A tyrosine on one of the target's helices stands out at this site, offering an aromatic ring for packing and a hydroxyl for hydrogen bonding amid leucines and charged side chains. The target was a helix-turn-helix protein from Lactobacillales, possibly a single domain of it, and the binder was an antibody Fv. All structures and outcomes here were computed with a structural model, so they are plausible predictions that no measurement has confirmed.

Target sequence: MYSRLKGLRVMLGKKQDDFAELLGITKQAYSAKERGKTSFKDTEKIILADYIISYFPQETITTLFFEEVKTK

Starting Fv, the first baseline: VH: EVQLVESGGVLVKPGGSLKLSCAASGFTFSDYYMSWVRQTPEKRLEWVATISRLGDKTYYTDDVKGRFTVSRDNARNNLFLQMSHLRSEDTGIYYCSRSKGGSFPDFWGRGTTLTVSS VL: DIQMTQSPTSLSVSVGETVTITCRISENAYLHIAWYQQKEGKSPQLLVYAASNLADGVPSRFSGSGSGTQYSLKINSLQSEDFGNYYCQHEHGTHFTFGGGTKVEIK

Predicted structure:
């Protein structure tokens, strides 16, 4: 689960569908990736990181996608 | 250095058509969403249109839907606005602008002036 | 649908004074607010993005603040080069809405 990514999305008032549209994928596909059930593509990680860093300059691709992922 | 240079603004009669251009240089054009924003004679700023990095998604203010088409040529670093059925309310200075994710234009061109008058 | 009210419409101020410009939005803006300066005969220039971040090269006398439905631009110790028009901008999805503008004149 990408808890930091989810938290920052919510802080920006964005739904999963908004980030799905940003990536050009379905809401269901985005939800599975955000929950850690499927992988983000490298290009998708770059798009999301660029977007989030514009609001939260302290974030990096590492803080968003490579911090410890909690399993169920 | 980042540059955005708009052109094509002229005097046009109501009902007429016109194509505006914006030439970009000094940055990787295809990394940016591009927008058209106009400034009325009363100095109000009005968003007109936005186009995604690859040009596969376009967004318009309601006032111009069906009349204006935004497009881009990433090979030549050009942004375009095709306008038809022009009205006097379309009079203003038209700026092109860039943004990283479709928000917060961080650089604006010098503008090109469109006058729609009888 | 989104309504923005920018106030005041104009200010006449002396060099060295502190100026506050306010933008109210009809819905929660979630920090999707920017501020622009436009000097006479020039295009707008970004001052503040994401409500409170200064754009590169902008003097520290400028600051943005706010949350929810109300945001402000503050100019501490106004300089003669700061006169001009100021605009707030809200982004919702890929749609932009601009405030009506504030004219700042040196008196």
């Amino acid at each position: 689960m990408y808890s930091r990514l989810k938290g920052l999305r919510v802080m920006l008032g964005k739904k999963q569908d908004d980030f799905a549209e940003l990536l050009g994928i379905t809401k269901q596909a985005y939800s599975a990736k955000e929950r850690g059930k499927t992988s983000f593509k490298d290009t998708e990680k770059i798009i999301l990181a660029d977007y989030i860093i514009s609001y939260f300059p302290q974030e990096t691709i590492t803080t968003l996608f490579f911090e410890e992922v909690k399993t169920k | 250095e980042v540059q955005l240079v708009e052109s094509g603004g002229v005097l046009v009669k109501p009902g007429g058509s016109l194509k505006l251009s914006c030439a970009a240089s000094g940055f990787t054009f295809s990394d940016y969403y591009m927008s058209w924003v106009r400034q009325t004679p009363e100095k109000r700023l009005e968003w007109v249109a936005t186009i995604s990095r690859l040009g596969d998604k376009t967004y318009y203010t309601d006032d111009v839907k069906g009349r204006f088409t935004v497009s881009r040529d990433n090979a030549r670093n050009n942004l375009f606005l095709q306008m038809s059925h022009l009205r006097s309310e379309d009079t203003g200075i038209y700026y092109c602008s860039r943004s990283k994710g479709g928000s917060f234009p961080d650089f604006w061109g010098r503008g090109t002036t469109l006058t729609v008058s009888s | 649908d989104i309504q923005m009210t920018q106030s005041p419409t104009s200010l006449s101020v002396s060099v060295g004074e502190t100026v506050t410009i306010t933008c109210r939005i009809s819905e929660n803006a979630y920090l999707h607010i920017a501020w622009y300066q436009q000097k006479e005969g020039k295009s707008p220039q970004l001052l503040v993005y994401a409500a409170s971040n200064l754009a590169d090269g902008v003097p520290s006398r400028f600051s943005g603040s706010g949350s929810g439905t109300q945001y402000s631009l503050k100019i501490n110790s106004l300089q003669s080069e700061d006169f001009g028009n100021y605009y707030c901008q809200h982004e919702h999805g890929t749609h932009f809405t601009f405030g009506g503008g504030t004219k700042v004149e040196i008196k």

Residues are numbered sequentially along each chain, not by an antibody scheme, and the binder's are marked heavy or light.

## Mutant 1: heavy position 59

Arginine in place of heavy Tyr59, in CDR-H2, was predicted to be tolerated. The tyrosine only grazed target Glu21, so there may have been little to lose. The mutant could not be placed reliably, leaving any charge pairing unknown, and the baseline stood.

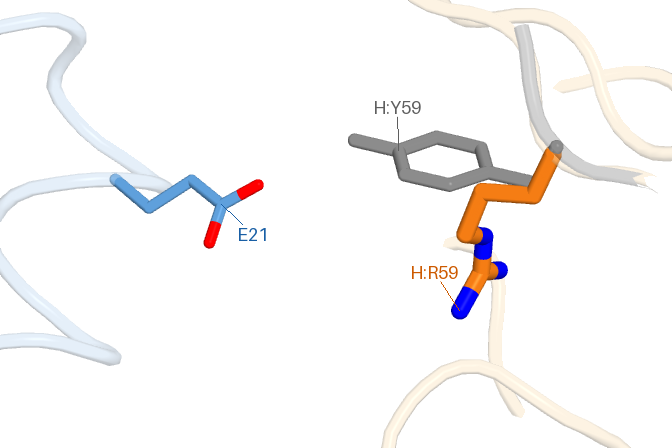
Arginine (orange) in place of heavy Tyr59 (gray), overlaid on the baseline pose near target Glu21 (blue). Each close-up shows one of several predicted models, with close polar atoms joined by dashes; only those that persist from model to model count as bonds in the text.

## Mutant 2: light position 32

Glutamate in place of light His32, in CDR-L1, made binding less likely, by the model. The histidine hydrogen-bonded to the target's Leu12 backbone and Tyr55, and lay against Leu12, Lys14 and Tyr55. No dependable pose emerged for the mutant, but a flexible acid probably could not replace a ring that both packs and bonds. Histidine stayed.

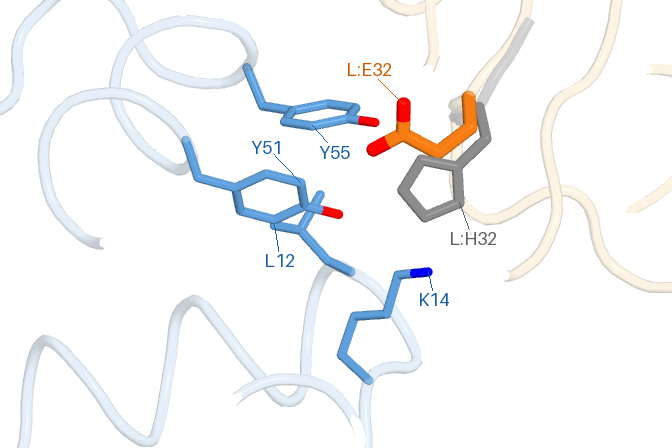
Glutamate in place of light His32, overlaid on the baseline pose with target Leu12, Lys14, Tyr51 and Tyr55.

## Mutant 3: light position 32

Aspartate in place of light His32 was predicted to be damaging and was dropped. Its pose was uncertain. Aspartate is short and normally cannot donate a side-chain hydrogen bond, so it may have failed to bridge target Leu12 and Tyr55.

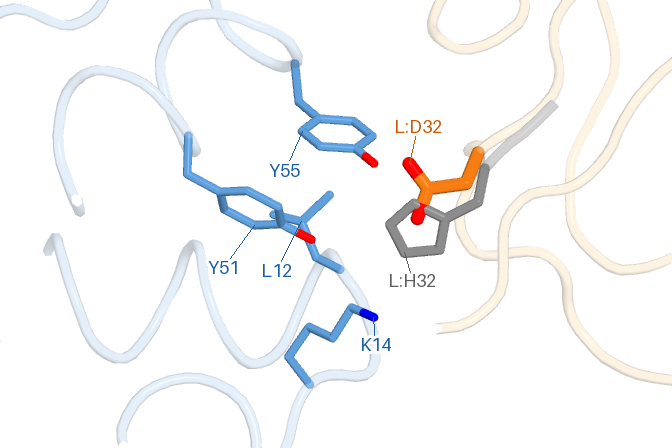
Aspartate in place of light His32, overlaid on the baseline pose with target Leu12, Lys14, Tyr51 and Tyr55.

## Mutant 4: light position 32

With tryptophan in place of light His32, the Fv was expected to be a weaker binder. Tryptophan retains a ring and a hydrogen-bond donor, but may have been too bulky for the space among target Leu12, Lys14 and Tyr55. No trustworthy pose was available to check this, and the baseline was unchanged.

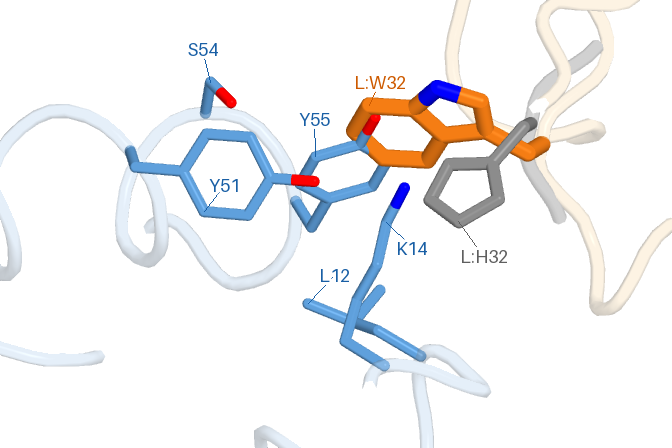
Tryptophan in place of light His32, overlaid on the baseline pose with target Leu12, Lys14, Tyr51, Ser54 and Tyr55.

## Mutant 5: light position 30

Phenylalanine in place of light Tyr30, in CDR-L1, left binding about as likely, by the model. Both rings rested on target Leu12 and Gly13, suggesting that the hydroxyl added little. The edit was not kept.

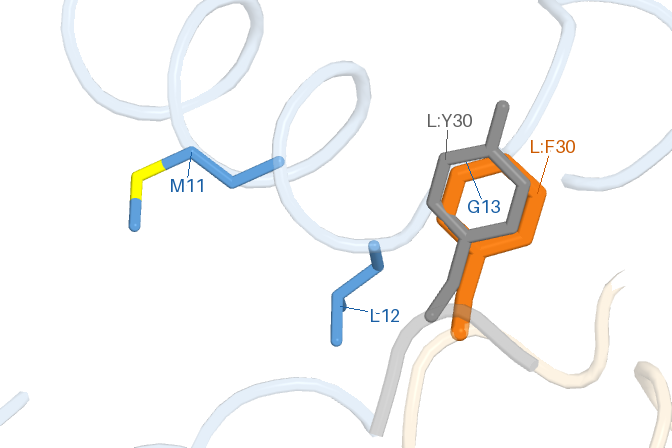
Phenylalanine in place of light Tyr30, beside target Met11, Leu12 and Gly13.

## Mutant 6: heavy position 103

Methionine in place of heavy Ser103, in CDR-H3, was predicted to be advantageous and entered the baseline. Serine had brushed target Tyr55, while methionine made no consistent target contact, so local contacts did not explain the gain. Elsewhere, heavy Lys57 came to lie against target Glu21, perhaps reflecting a shift in how the Fv sat.

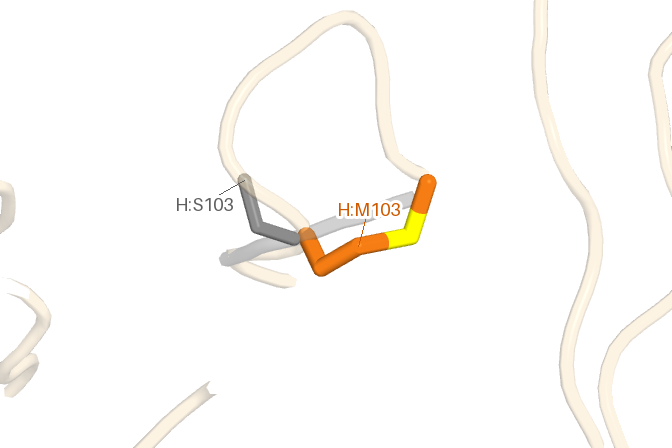
Methionine in place of heavy Ser103, with the earlier binder overlaid on the new pose.

## Mutant 7: light position 32

Aspartate in place of light His32, now alongside heavy Met103, made binding far less likely, by the model. In this baseline histidine still bonded to the target's Leu12 backbone and Tyr55. The mutant had no settled pose and was discarded; the methionine apparently could not compensate for losing the imidazole.

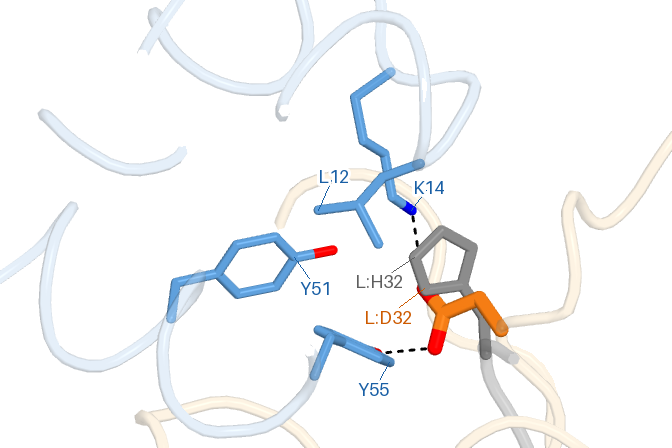
Aspartate in place of light His32, among target Leu12, Lys14, Tyr51 and Tyr55.

## Mutant 8: heavy position 53

Glutamate in place of heavy Arg53, in CDR-H2, was expected to give a much weaker binder. Arginine had hydrogen-bonded to the backbone of target Leu22. The mutant's position was unresolved, but glutamate cannot donate to a backbone carbonyl, and nearby target Glu21 may have repelled it. Arginine was retained.

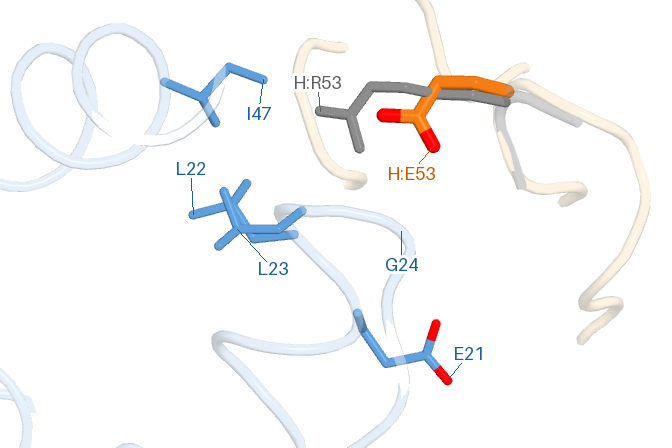
Glutamate in place of heavy Arg53, overlaid on the baseline pose with target Glu21, Leu22, Leu23, Gly24 and Ile47.

## Mutant 9: light position 31

Tryptophan in place of light Leu31, in CDR-L1, made binding more likely, by the model, and was carried forward. Leucine had packed against target Tyr55, whereas tryptophan only skimmed target Met11, Leu12 and Tyr55. A broad indole might loosely cover this nonpolar patch, but such faint contacts did not clearly account for the improvement.

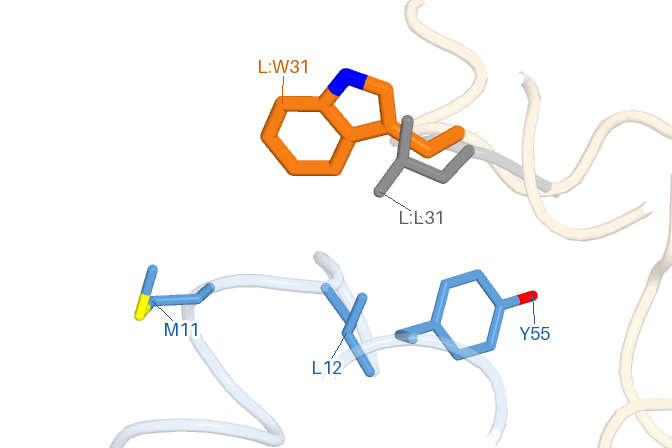
Tryptophan in place of light Leu31, near target Met11, Leu12 and Tyr55.

## Mutant 10: heavy position 57

With arginine in place of heavy Lys57, in CDR-H2, the Fv was expected to be a stronger binder and became the baseline. Lysine had by then rested on target Gly24. Arginine instead hydrogen-bonded to the target backbone at Glu21 and Leu22 and packed against Leu23 and Ile47. Its flat guanidinium can donate to neighbouring carbonyls at once, which probably outweighed the accompanying loss of packing between heavy Tyr59 and target Glu21.

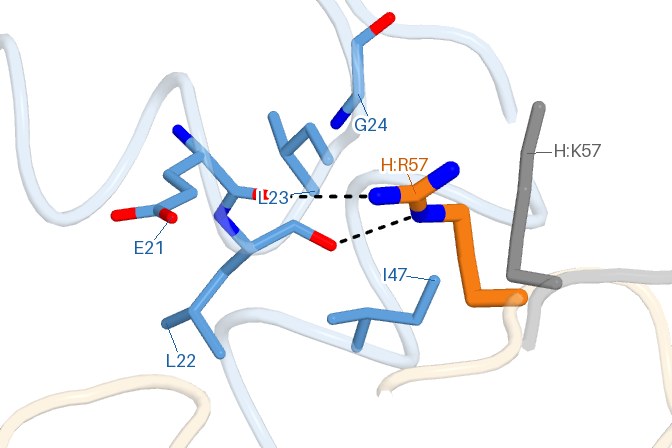
Arginine in place of heavy Lys57, with the earlier binder overlaid on the new pose beside target Glu21, Leu22, Leu23, Gly24 and Ile47.

## Mutant 11: light position 93

Leucine in place of light Gly93, in CDR-L3, was predicted to be tolerated but was not adopted. Glycine had scarcely reached target Lys14, Leu22 and Tyr51. Leucine packed against target Lys14, Asp18, Phe19 and Tyr51, and heavy Met103 gained contact with target Ser54 and Tyr55. However, light His32 lost its hydrogen bonds to target Leu12 and Tyr55, and exchanged its packing against Lys14 for a hydrogen bond. The gains and losses may have cancelled.

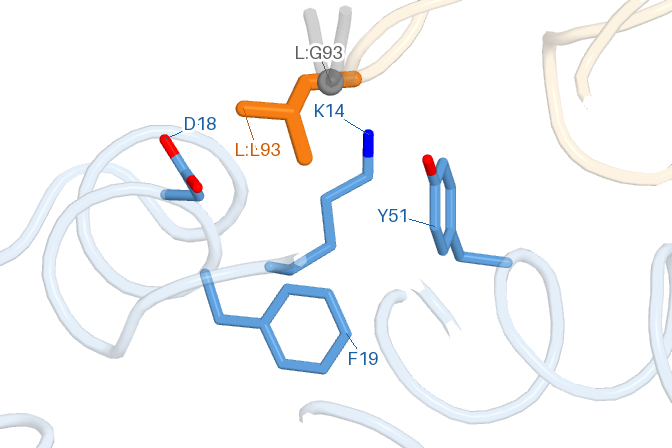
Leucine in place of light Gly93, among target Lys14, Asp18, Phe19 and Tyr51.

## Mutant 12: light position 91

Aspartate in place of light Glu91, in CDR-L3, was expected to yield a weaker binder. Glutamate hydrogen-bonded to target Tyr51 and Tyr55 and lay against Tyr51, while aspartate kept only the bond to Tyr55. Because the charge was unchanged, shorter reach was the likely cause. Glutamate stayed.

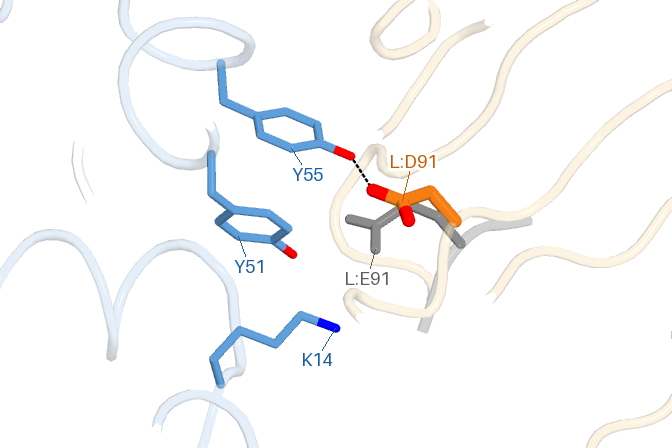
Aspartate in place of light Glu91, near target Lys14, Tyr51 and Tyr55.

## Mutant 13: light position 94

Serine in place of light Thr94, in CDR-L3, was predicted to be severely damaging and was set aside. Threonine nestled against target Glu21 and Leu22. Serine, lacking its methyl group, lost that packing and hydrogen-bonded to Glu21. A bond that competes with water was probably a poor trade for close nonpolar contact.

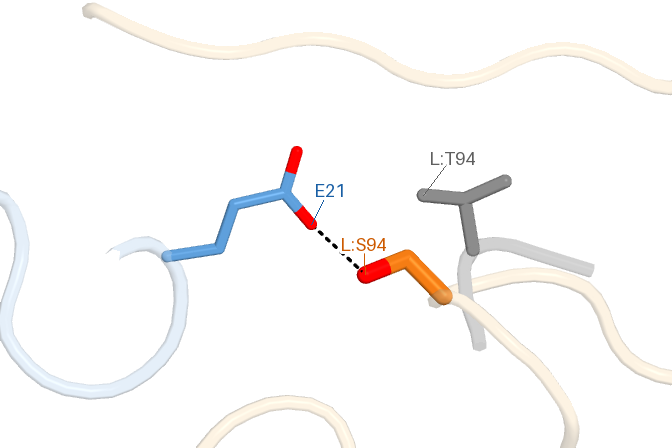
Serine in place of light Thr94, with the earlier binder overlaid on the new pose beside target Glu21.

## Mutant 14: light position 31

Leucine in place of light Trp31, restoring the starting residue, left binding about as likely, by the model. Tryptophan lightly touched target Met11 and Tyr55, and leucine just reached Tyr55, while heavy Met103 gained packing against target Ser54. Tryptophan's earlier advantage may therefore have depended on the rest of the design, which now included heavy Arg57. The baseline kept tryptophan.

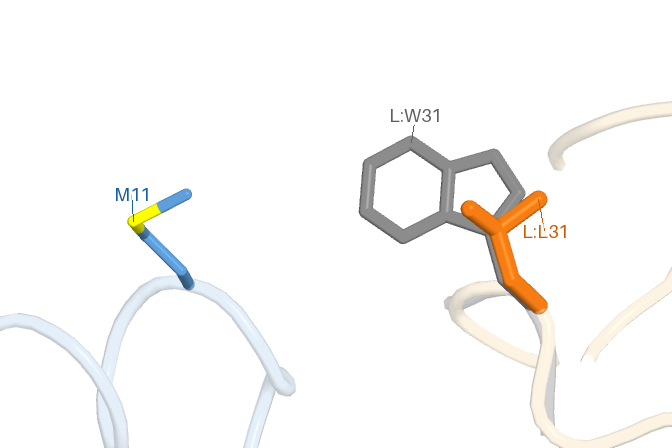
Leucine in place of light Trp31, near target Met11.

## Mutant 15: heavy position 59

With alanine in place of heavy Tyr59, a much weaker binder was expected, and the edit was dropped. The tyrosine now lay against target Leu22 and hydrogen-bonded to its backbone. Alanine made no lasting contact, although heavy Arg57 gained one with target Gly24. Arginine may have been tolerated here earlier because the tyrosine was then less engaged, or because a long side chain preserves bulk that alanine lacks.

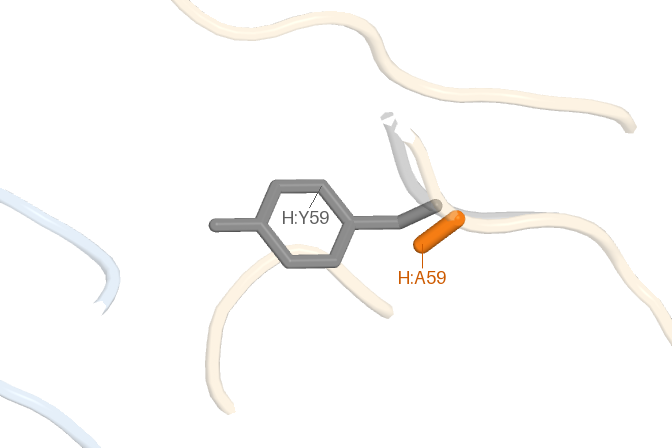
Alanine in place of heavy Tyr59, with the earlier binder overlaid on the new pose.

## Mutant 16: heavy position 104

Methionine in place of heavy Phe104, in CDR-H3, made binding far less likely, by the model. Phenylalanine sat against target Tyr55, whereas methionine held no stable target contact. Hydrophobicity alone seemed insufficient, probably because a rigid, flat ring fits the tyrosine better than a flexible chain. Phenylalanine was retained.

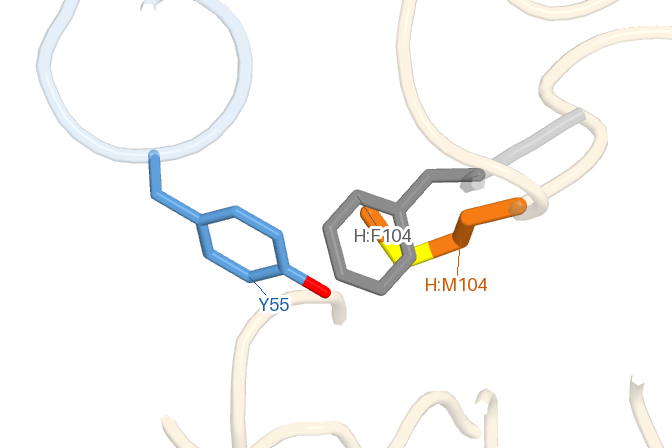
Methionine in place of heavy Phe104, beside target Tyr55.

## Mutant 17: light position 30

Arginine in place of light Tyr30 was predicted to be highly damaging and was not kept. Tyrosine covered target Leu12 and Gly13, and the mutant could not be positioned with confidence. Given the earlier tolerance of phenylalanine, this leucine and the exposed backbone beside it probably suit an uncharged aromatic face.

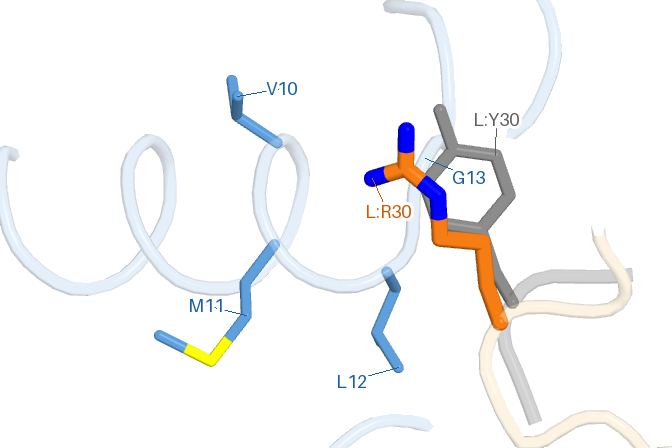
Arginine in place of light Tyr30, near target Val10, Met11, Leu12 and Gly13.

## The resulting design

The best design carried methionine in place of heavy Ser103, tryptophan in place of light Leu31 and arginine in place of heavy Lys57. By the model, it was far more likely to bind than the starting Fv, although confidence in its interface was only moderate.

Final sequence: VH: EVQLVESGGVLVKPGGSLKLSCAASGFTFSDYYMSWVRQTPEKRLEWVATISRLGDRTYYTDDVKGRFTVSRDNARNNLFLQMSHLRSEDTGIYYCSRSKGGMFPDFWGRGTTLTVSS VL: DIQMTQSPTSLSVSVGETVTITCRISENAYWHIAWYQQKEGKSPQLLVYAASNLADGVPSRFSGSGSGTQYSLKINSLQSEDFGNYYCQHEHGTHFTFGGGTKVEIK

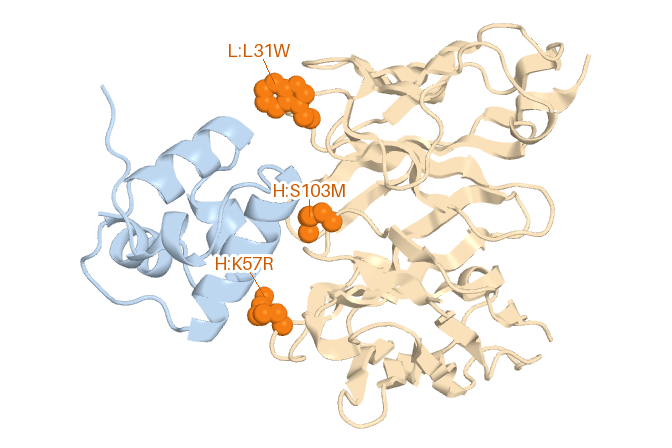
The whole final complex, with the target pale blue, the binder pale orange and the side chains that differ from the start as orange spheres.

Around target Tyr55, the predictions favored rings and polar groups of the proper reach. Heavy Phe104 and the small light Ala50 packed against it, light His32 linked it to the target's Leu12 backbone, and light Glu91 was long enough to bond to both it and target Tyr51. Light position 30 was best served by an aromatic ring, tyrosine or phenylalanine, over target Leu12 and Gly13.

Around target Glu21 and Leu22, they favored large side chains that donate hydrogen bonds to backbone, namely heavy Arg57 and Tyr59, together with the branched light Thr94. In the final model, target Asp50 formed a salt bridge with heavy Arg53 and a hydrogen bond with heavy Tyr33, while heavy Met103 supplied nonpolar packing against target Tyr51. Extra bulk at light position 31 helped in only one background, and at light position 93 it brought no net gain.

The predictions argued against an acid at heavy position 53, an acid or a larger ring at light position 32, flexible replacements for the rings at light 30 and heavy 104, and trimming the side chains at heavy 59, light 91 or light 94. At those last two positions, removing a single carbon was enough to weaken predicted binding.